User: The target is a bacterial ester cyclase: MPEADNQAILIHFIEQIWNQGNFDDVESVVAPRYTIHRDPGDPWEGQTLDRETFKKRVLYSRTAFPDLRFIIEEVVAAAGKVAIGWYFTGTHRGDLPGVPASGQKINMPGLTIYYFNQGQISGHWQVIDRLGFLAQVGLLGNL
The starting binder is a nanobody: EVQLVESGGGVVQPGGSLRLSCVASRIDYILRIIAWYRQTPGNQRDWLATILRSGRTFYADSVKGRFTVSRDNAKNTVYLQMNSLRPEDTALYYCRDYYGGYWGQGTLVTVSS

Predicted structure:
């Protein structure tokens, strides 16, 4: 029961907070402390965020990709975690660290393990296709 | 192949109440994560509420305290109770199954004197 509920909470979280940018229920879905355990290249990697900083992180991504959409392709829920394999789409309209806005349409997969604490999302461990992203925005030759 | 079917829409005076229902067209399809949305012409669909299989609920700020989402798992049905209705609640109301990605065709709610 807890694993199925955590999976449903995560699906709702991805759709409303990330895909729609709707923060109305952040306090219900996101834990007061949210730890980014691993996320190479993320400005907040290794930090524990409060809910306000969590919202700022989402807005940072949505400013870079105002039309972003995460599509969940695979889901595994176990041991207080929900792992998702996802596919991202978005148009790169805002600056990212070392990557000026390119105007390119970006398509990339990624894998995120979300941690749960008492029915709220308390952190993640994430890897994305950064090489594919850099190739799409024309910066692969700078590596 | 699976269609969600909304019902219960109609015309009501301001301050009135309506109860919407959401069912699946196939008796063997279990509703899992159901969200209610509404749409006015020329606008995007606005999220209102979500209910999980467990009964846990989430609400948009715009409807907290006026709308209640509920479910009867034995009947495989999700409800939206709408109270204290206002003219700005006039819209086409949809249910969506996040798990399967299915939408309904919508049921019209008109709040007018």
């Amino acid at each position: 029961m807890p694993e199925a509920d955590n999976q449903a909470i995560l699906i709702h979280f991805i759709e409303q907070i990330w895909n729609q940018g709707n923060f109305d229920d952040v306090e219900s879905v996101v834990a007061p402390r949210y730890t980014i355990h691993r996320d190479p290249g993320d400005p907040w990697e290794g930090q524990t965020l409060d809910r306000e900083t969590f919202k700022k992180r989402v807005l940072y991504s949505r400013t870079a990709f105002p039309d972003l959409r995460f599509i969940i392709e695979e889901v595994v829920a176990a041991a207080g975690k929900v792992a998702i394999g996802w596919y991202f789409t978005g148009t790169h309209r805002g600056d990212l660290p070392g990557v000026p806005a390119s105007g390119q349409k970006i398509n990339m997969p990624g894998l995120t393990i979300y941690y749960f604490n008492q029915g709220q999302i308390s952190g993640h461990w994430q890897v994305i296709d950064r090489l594919g992203f850099l190739a799409q925005v024309g910066l692969l030759g700078n590596l | 192949e699976v269609q969600l079917v909304e019902s219960g829409g109609g015309v009501v005076q301001p301050g009135g109440s309506l109860r919407l229902s959401c069912v699946a067209s196939r008796i063997d399809y279990i509703l899992r994560i159901i969200a209610w949305y509404r749409q006015t012409p020329g606008n995007q669909r606005d999220w209102l509420a979500t209910i999980l299989r467990s009964g846990r609920t989430f609400y948009a700020d715009s409807v907290k305290g006026r709308f209640t989402v509920s479910r009867d798992n034995a009947k495989n049905t999700v409800y939206l109770q709408m109270n204290s209705l206002r003219p700005e609640d006039t819209a086409l109301y949809y249910c969506r199954d996040y798990y399967g990605g299915y939408w309904g065709q919508g049921t019209l709610v008109t709040v007018s004197s």
With each chain numbered sequentially, how does the nanobody sit?

Expert: It lies against a helical stretch of the target. Binder Thr50 hydrogen-bonds to target His12, binder Phe58 rests against target His12, Ser28 and Val29, and binder Arg96 forms a salt bridge with target Glu15. All structures and outcomes here are computed, with no experimental confirmation.

User: The first candidate changes those three binder residues. Is Thr50→Ile/Phe58→Leu/Arg96→Lys predicted to out-bind the starting design?

Expert: No, it falls far short. No reliable pose emerges, and no single mutation can be blamed.

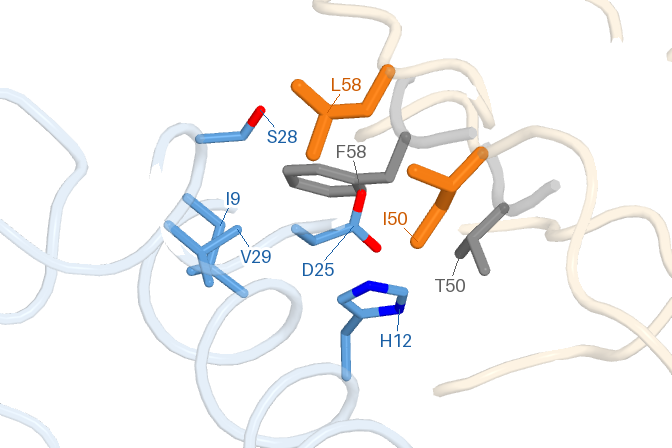
Phe58→Leu and Thr50→Ile near target His12, Ser28 and Val29, with old side chains gray, new ones orange and target residues blue. Throughout, dashed lines are the polar contacts of just the one model drawn; some don't hold up in repeat predictions, and the text doesn't count them.

User: Thr50→Phe alone removes the hydroxyl that bonds to target His12. How does it stack up on predicted binding?

Expert: Far behind, with no convincing pose. The lost bond or the ring's bulk may be responsible.

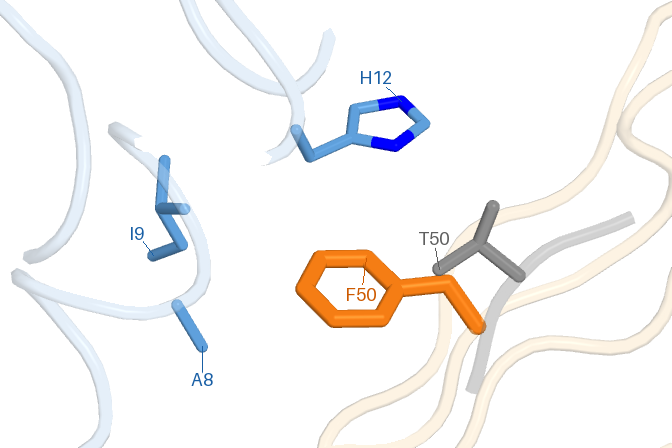
Thr50→Phe beside target Ala8, Ile9 and His12.

User: Binder Arg53 has no stable contact, and Tyr99 only grazes target Gln7. Does Thr50→Phe/Arg53→Gln/Tyr99→Leu impair predicted binding?

Expert: No, it improves it, and this becomes the incumbent. The binder shifts: Phe50 packs against target His12, Leu99 meets target Ala4, and Gln53 touches target Met1 while its backbone bonds to target Asp5. Since Phe50 fails alone, one or both companions probably enable an arrangement that accommodates it.

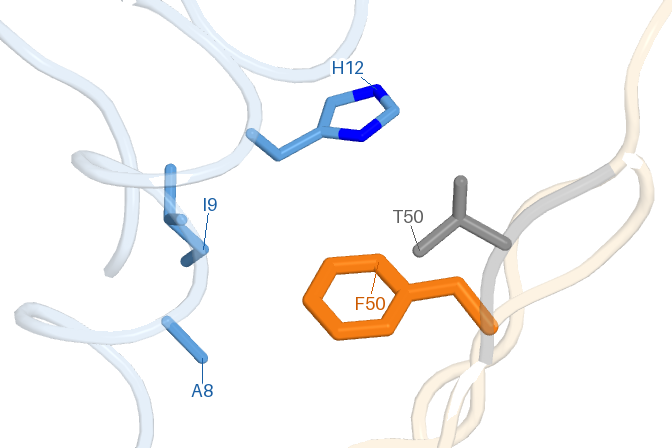
Thr50→Phe with target Ala8, Ile9 and His12.

User: Binder Tyr98 now lies against target Ala8 and His12. What is the predicted net effect of Tyr98→Leu?

Expert: A large loss. The binder adopts a different pose, with Leu98 against target Asp5. The broad ring may help set its orientation.

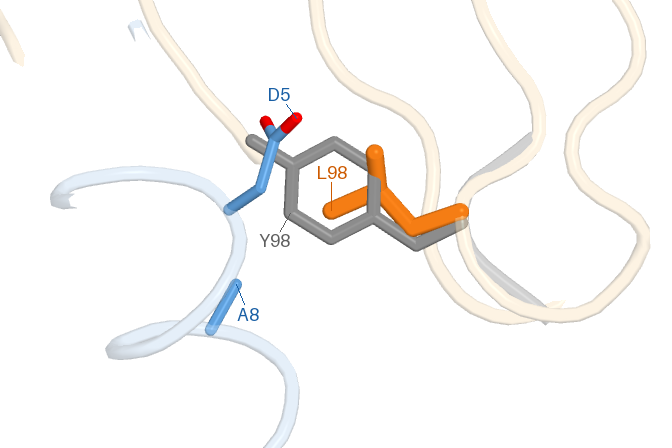
Tyr98→Leu near target Asp5 and Ala8, with the old binder laid onto the new pose.

User: Would Phe50→Ile, replacing the ring against target His12, damage the interface?

Expert: No, binding likely holds, though the incumbent stays. Ile50 has no consistent contact, while binder Phe58 picks up target Ile9. The ring at 50 seems dispensable here.

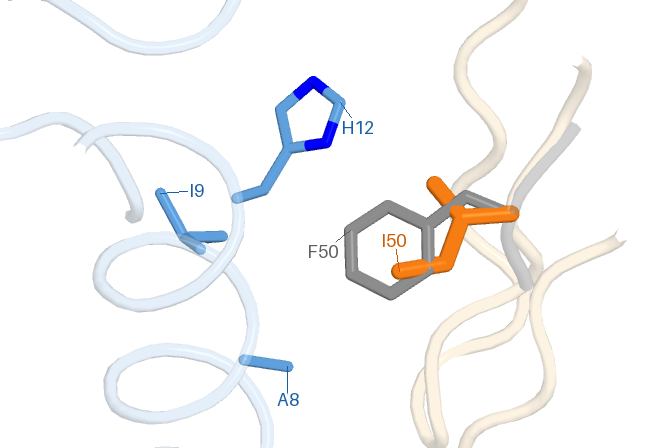
Phe50→Ile near target Ala8, Ile9 and His12.

User: Binder Ser54 hydrogen-bonds to target Asp5 through both backbone and side chain. Can Ser54→Arg out-bind the incumbent in the predictions?

Expert: No, it falls short. Arg54 lies against target Met1 and Asp5, but loses both bonds and forms no salt bridge. A short hydroxyl apparently suits this carboxylate better than a long cation.

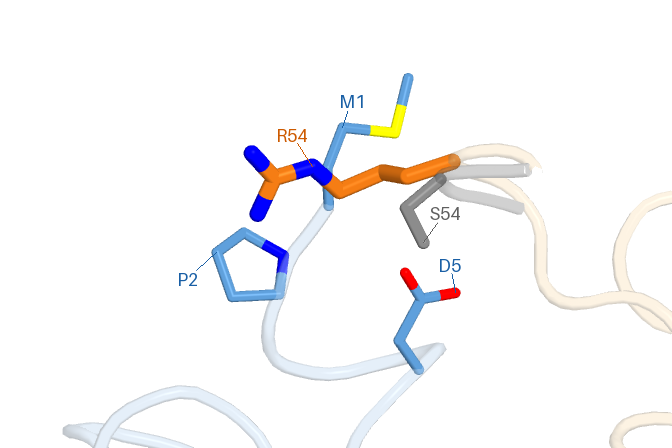
Ser54→Arg with target Met1, Pro2 and Asp5.

User: Binder Phe50 touches target His12, Leu52 target Asp5 and Ile9, and Tyr98 target Ala8 and His12. How does Phe50→Ile/Leu52→Phe/Tyr98→Phe compare on predicted binding?

Expert: It is far behind and lacks a credible pose. Ile50 is tolerated alone, so suspicion falls on extra bulk at 52, the missing hydroxyl at 98, or the combination.

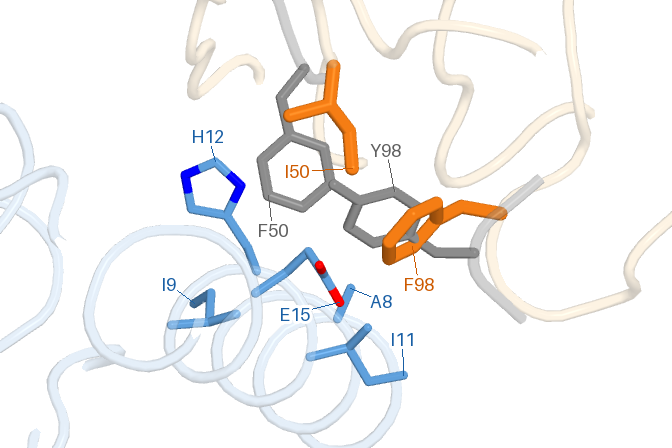
Tyr98→Phe and Phe50→Ile around target Ala8, His12 and Glu15.

User: Binder Phe50 covers target His12, Phe58 target Ser28 and Val29, and Leu99 target Ala4. Does Phe50→Trp/Phe58→Trp/Leu99→Asn impair predicted binding?

Expert: Yes, severely, leaving no dependable pose. Two tryptophans may crowd the interface, and asparagine is a poor partner for alanine's methyl group, but these effects cannot be separated.

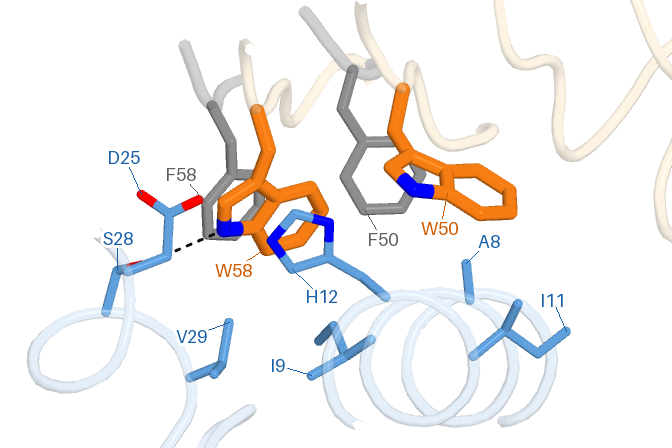
Phe58→Trp and Phe50→Trp near target His12, Ser28 and Val29.

User: Binder Arg96 pairs with target Glu15. What net effect is expected from Arg96→Tyr?

Expert: A large loss. Tyr96 finds no lasting contact, and a neutral ring presumably cannot replace the charge pairing.

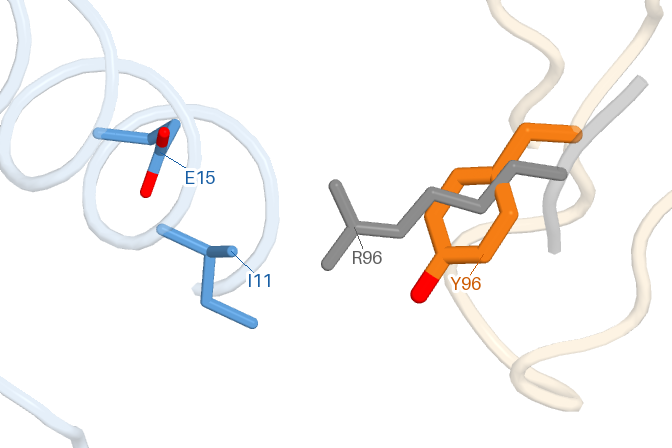
Arg96→Tyr beside target Ile11 and Glu15.

User: In CDR1, Asp28 and Arg32 have no stable target contacts, while CDR2's Gln53 touches target Met1 and Asp5. Would Asp28→Asn/Arg32→Glu/Gln53→Arg damage the interface?

Expert: Yes, binding likely suffers badly. Arg53 keeps the backbone bond to target Asp5 but loses Met1, and the CDR1 pair still makes no firm contact. These small differences do not explain so large a drop.

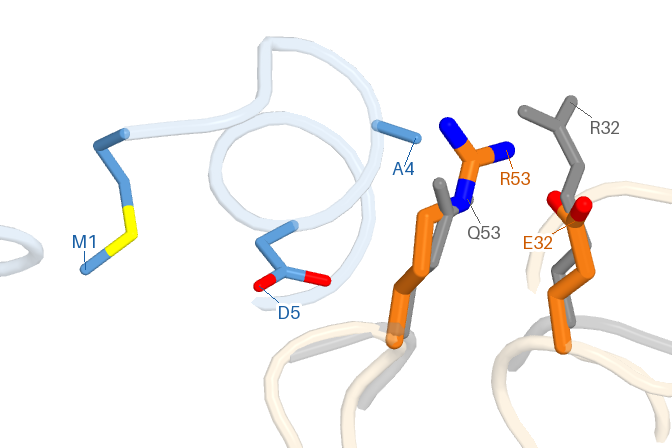
Gln53→Arg and Arg32→Glu with target Met1, Ala4 and Asp5.

User: Phe50→Thr/Gln53→Glu/Phe58→Arg alters the binder's contacts with target His12, with Met1 and Asp5, and with Ser28 and Val29, respectively. Is it predicted to beat the incumbent?

Expert: No, it falls far short, without a trustworthy pose. Glu53 might repel target Asp5, and Arg58 puts charge at a packing site, but neither is tested alone.

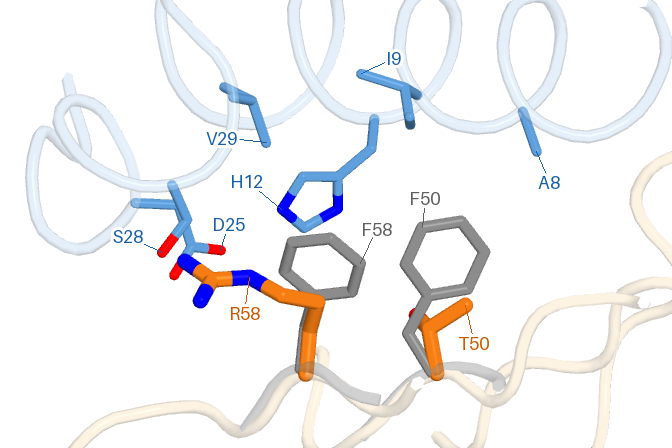
Phe58→Arg and Phe50→Thr near target His12, Ser28 and Val29, with the variant laid onto the earlier design's pose.

User: Binder Arg56 hydrogen-bonds to the backbone of target Ser28 and Gly119. How does Arg56→Phe stack up on predicted binding?

Expert: Far behind, with no well-defined pose. Phenylalanine's side chain cannot donate hydrogen bonds, so an anchor is probably lost.

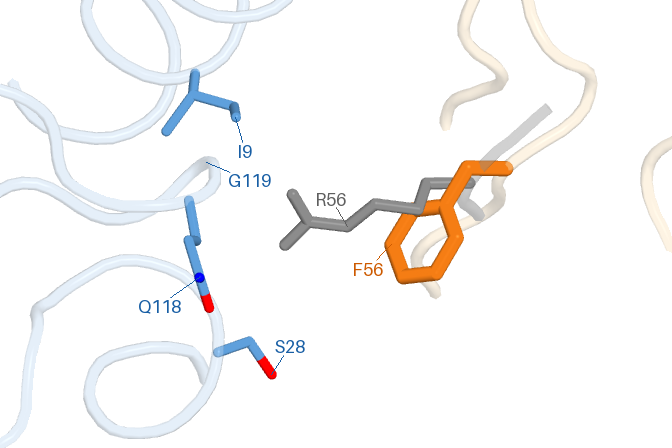
Arg56→Phe near target Ser28 and Gly119, with the variant laid onto the earlier design's pose.

User: Binder Ile33 touches target Ala4 and Ala8, Phe50 target His12, and Gln53 target Met1 and Asp5. Does Ile33→Leu/Phe50→Thr/Gln53→Arg impair predicted binding?

Expert: Yes, it does. Leu33 meets target Ala8 and Ile11, Thr50 regains its bond to target His12, and Arg53 disengages. The contacts drift back toward the starting pattern, suggesting that the incumbent's hold around target Ala4 and Asp5 is worth more than the restored bond.

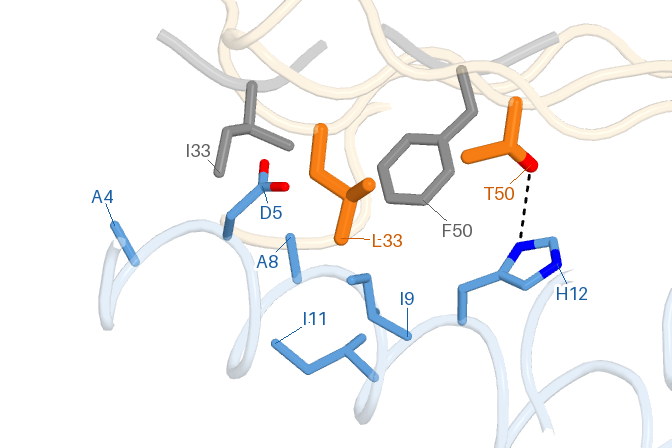
Ile33→Leu and Phe50→Thr with target Ala4, Ala8, Ile11 and His12.

User: Arg96→Thr puts a small polar group in place of target Glu15's salt-bridge partner. What is the predicted net effect?

Expert: A large loss. Thr96 makes no sustained contact. Both large and small neutral replacements fare badly, which points to arginine's charge and reach.

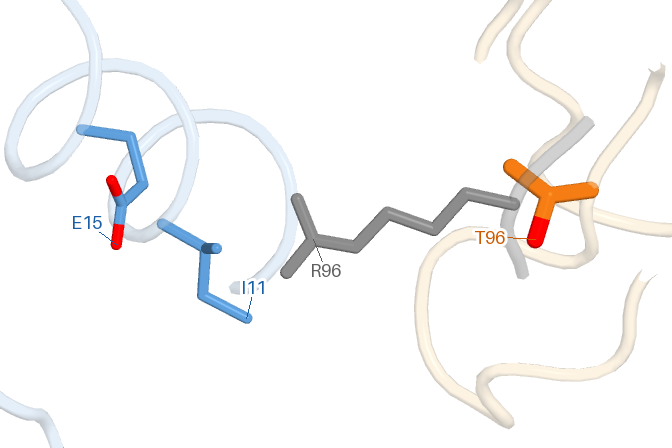
Arg96→Thr beside target Ile11 and Glu15.

User: Binder Leu99, in CDR3, rests on target Ala4. Would Leu99→Gly damage the interface?

Expert: Yes, binding likely suffers. Glycine loses that contact and may also loosen the loop.

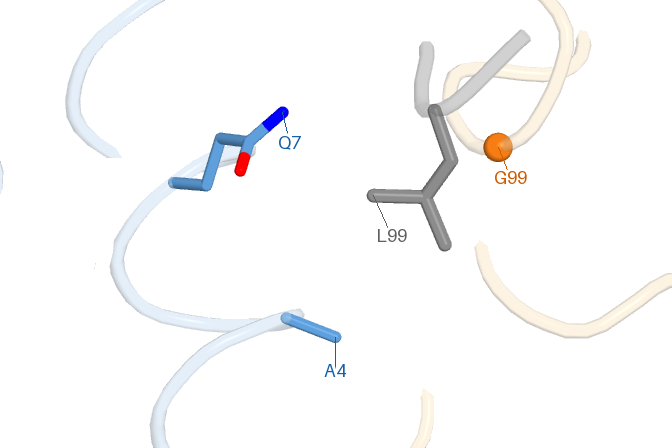
Leu99→Gly near target Ala4 and Gln7.

User: Binder Phe58 sits against target Ser28 and Val29. Is Phe58→Val expected to out-bind the incumbent?

Expert: No, it falls far short, and no reliable pose forms. Valine may be too short to span the gap.

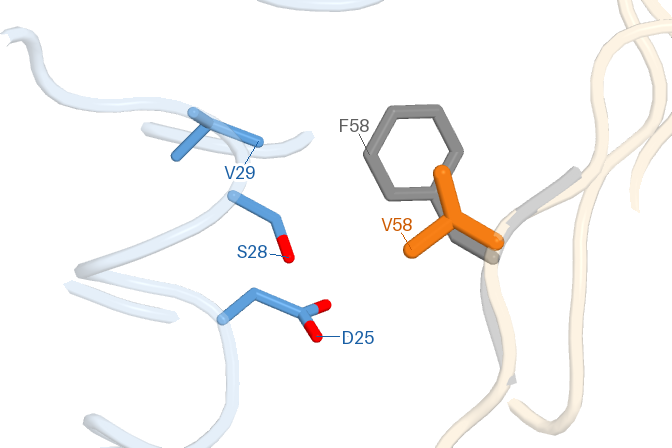
Phe58→Val near target Asp25, Ser28 and Val29, with the variant laid onto the earlier design's pose.

User: How does Phe58→Leu, at that same contact, compare on predicted binding?

Expert: It comes out ahead and becomes the incumbent. Leu58 packs against target His12, Asp25 and Ser28. It reaches farther than valine and may fit more easily than a rigid ring. Its presence in the first candidate shows how little a combined result says about one mutation.

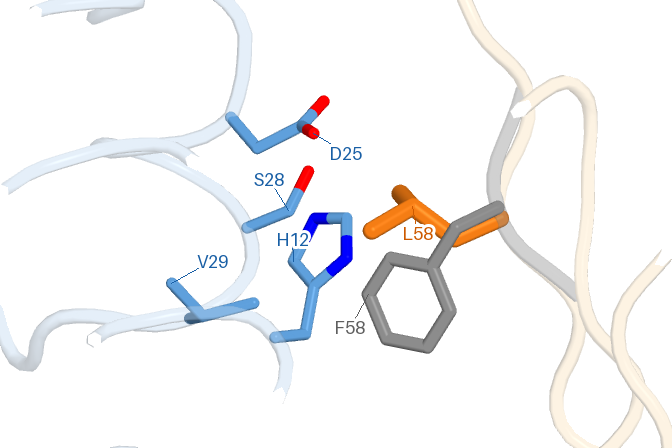
Phe58→Leu with target His12, Asp25, Ser28 and Val29.

User: Binder Ile33 lies against target Ala4 and Ala8. Does Ile33→Val impair predicted binding?

Expert: No, it improves it, and the mutation is kept. Val33 holds both contacts, while binder Gln53 gains target Met1 and Leu99 gains target Gln7. Trimming one carbon may let the loops settle closer. Binder Asp61 also stops packing against the like-charged target Asp24.

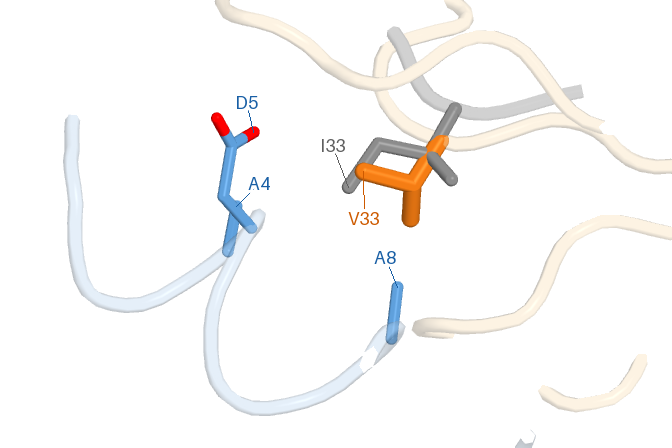
Ile33→Val with target Ala4, Asp5 and Ala8.

User: Which design is best overall?

Expert: The one carrying Ile33→Val/Thr50→Phe/Arg53→Gln/Phe58→Leu/Tyr99→Leu, which has a confidently modelled interface and is predicted to bind far better than the start: EVQLVESGGGVVQPGGSLRLSCVASRIDYILRVIAWYRQTPGNQRDWLAFILQSGRTLYADSVKGRFTVSRDNAKNTVYLQMNSLRPEDTALYYCRDYLGGYWGQGTLVTVSS

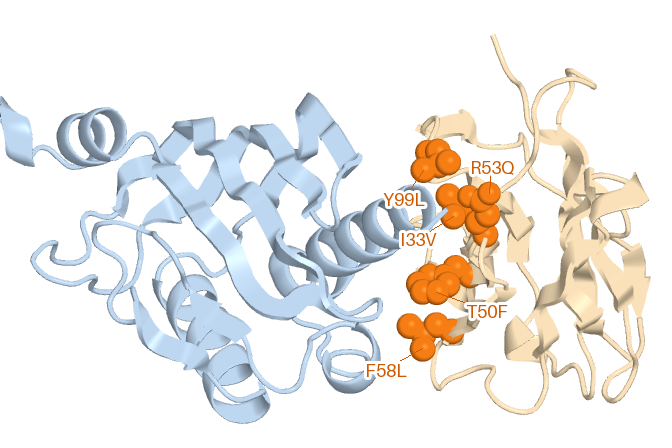
The whole final complex, with the target pale blue, the binder pale orange and side chains that differ from the start as orange spheres.

User: What does this target want from a binder?

Expert: The predictions favor three polar anchors on the binder: Arg96 for target Glu15, Arg56 for the backbone of target Ser28 and Gly119, and Ser54 for target Asp5.

Between them, they favor hydrophobic side chains of the right size. Binder Val33 and Leu99 cover target Ala4, Tyr98 lies on target Ala8, and Leu58 meets target Asp25 and Ser28. Binder position 50 accepts phenylalanine or isoleucine once Gln53 and Leu99 are present.

They disfavor neutral replacements for the two arginines, arginine at 54, leucine at 98, valine at 58 and glycine at 99. Extra bulk at 50, 52 or 58 also looks risky, although that rests on combined mutations and on Phe50 in the starting design.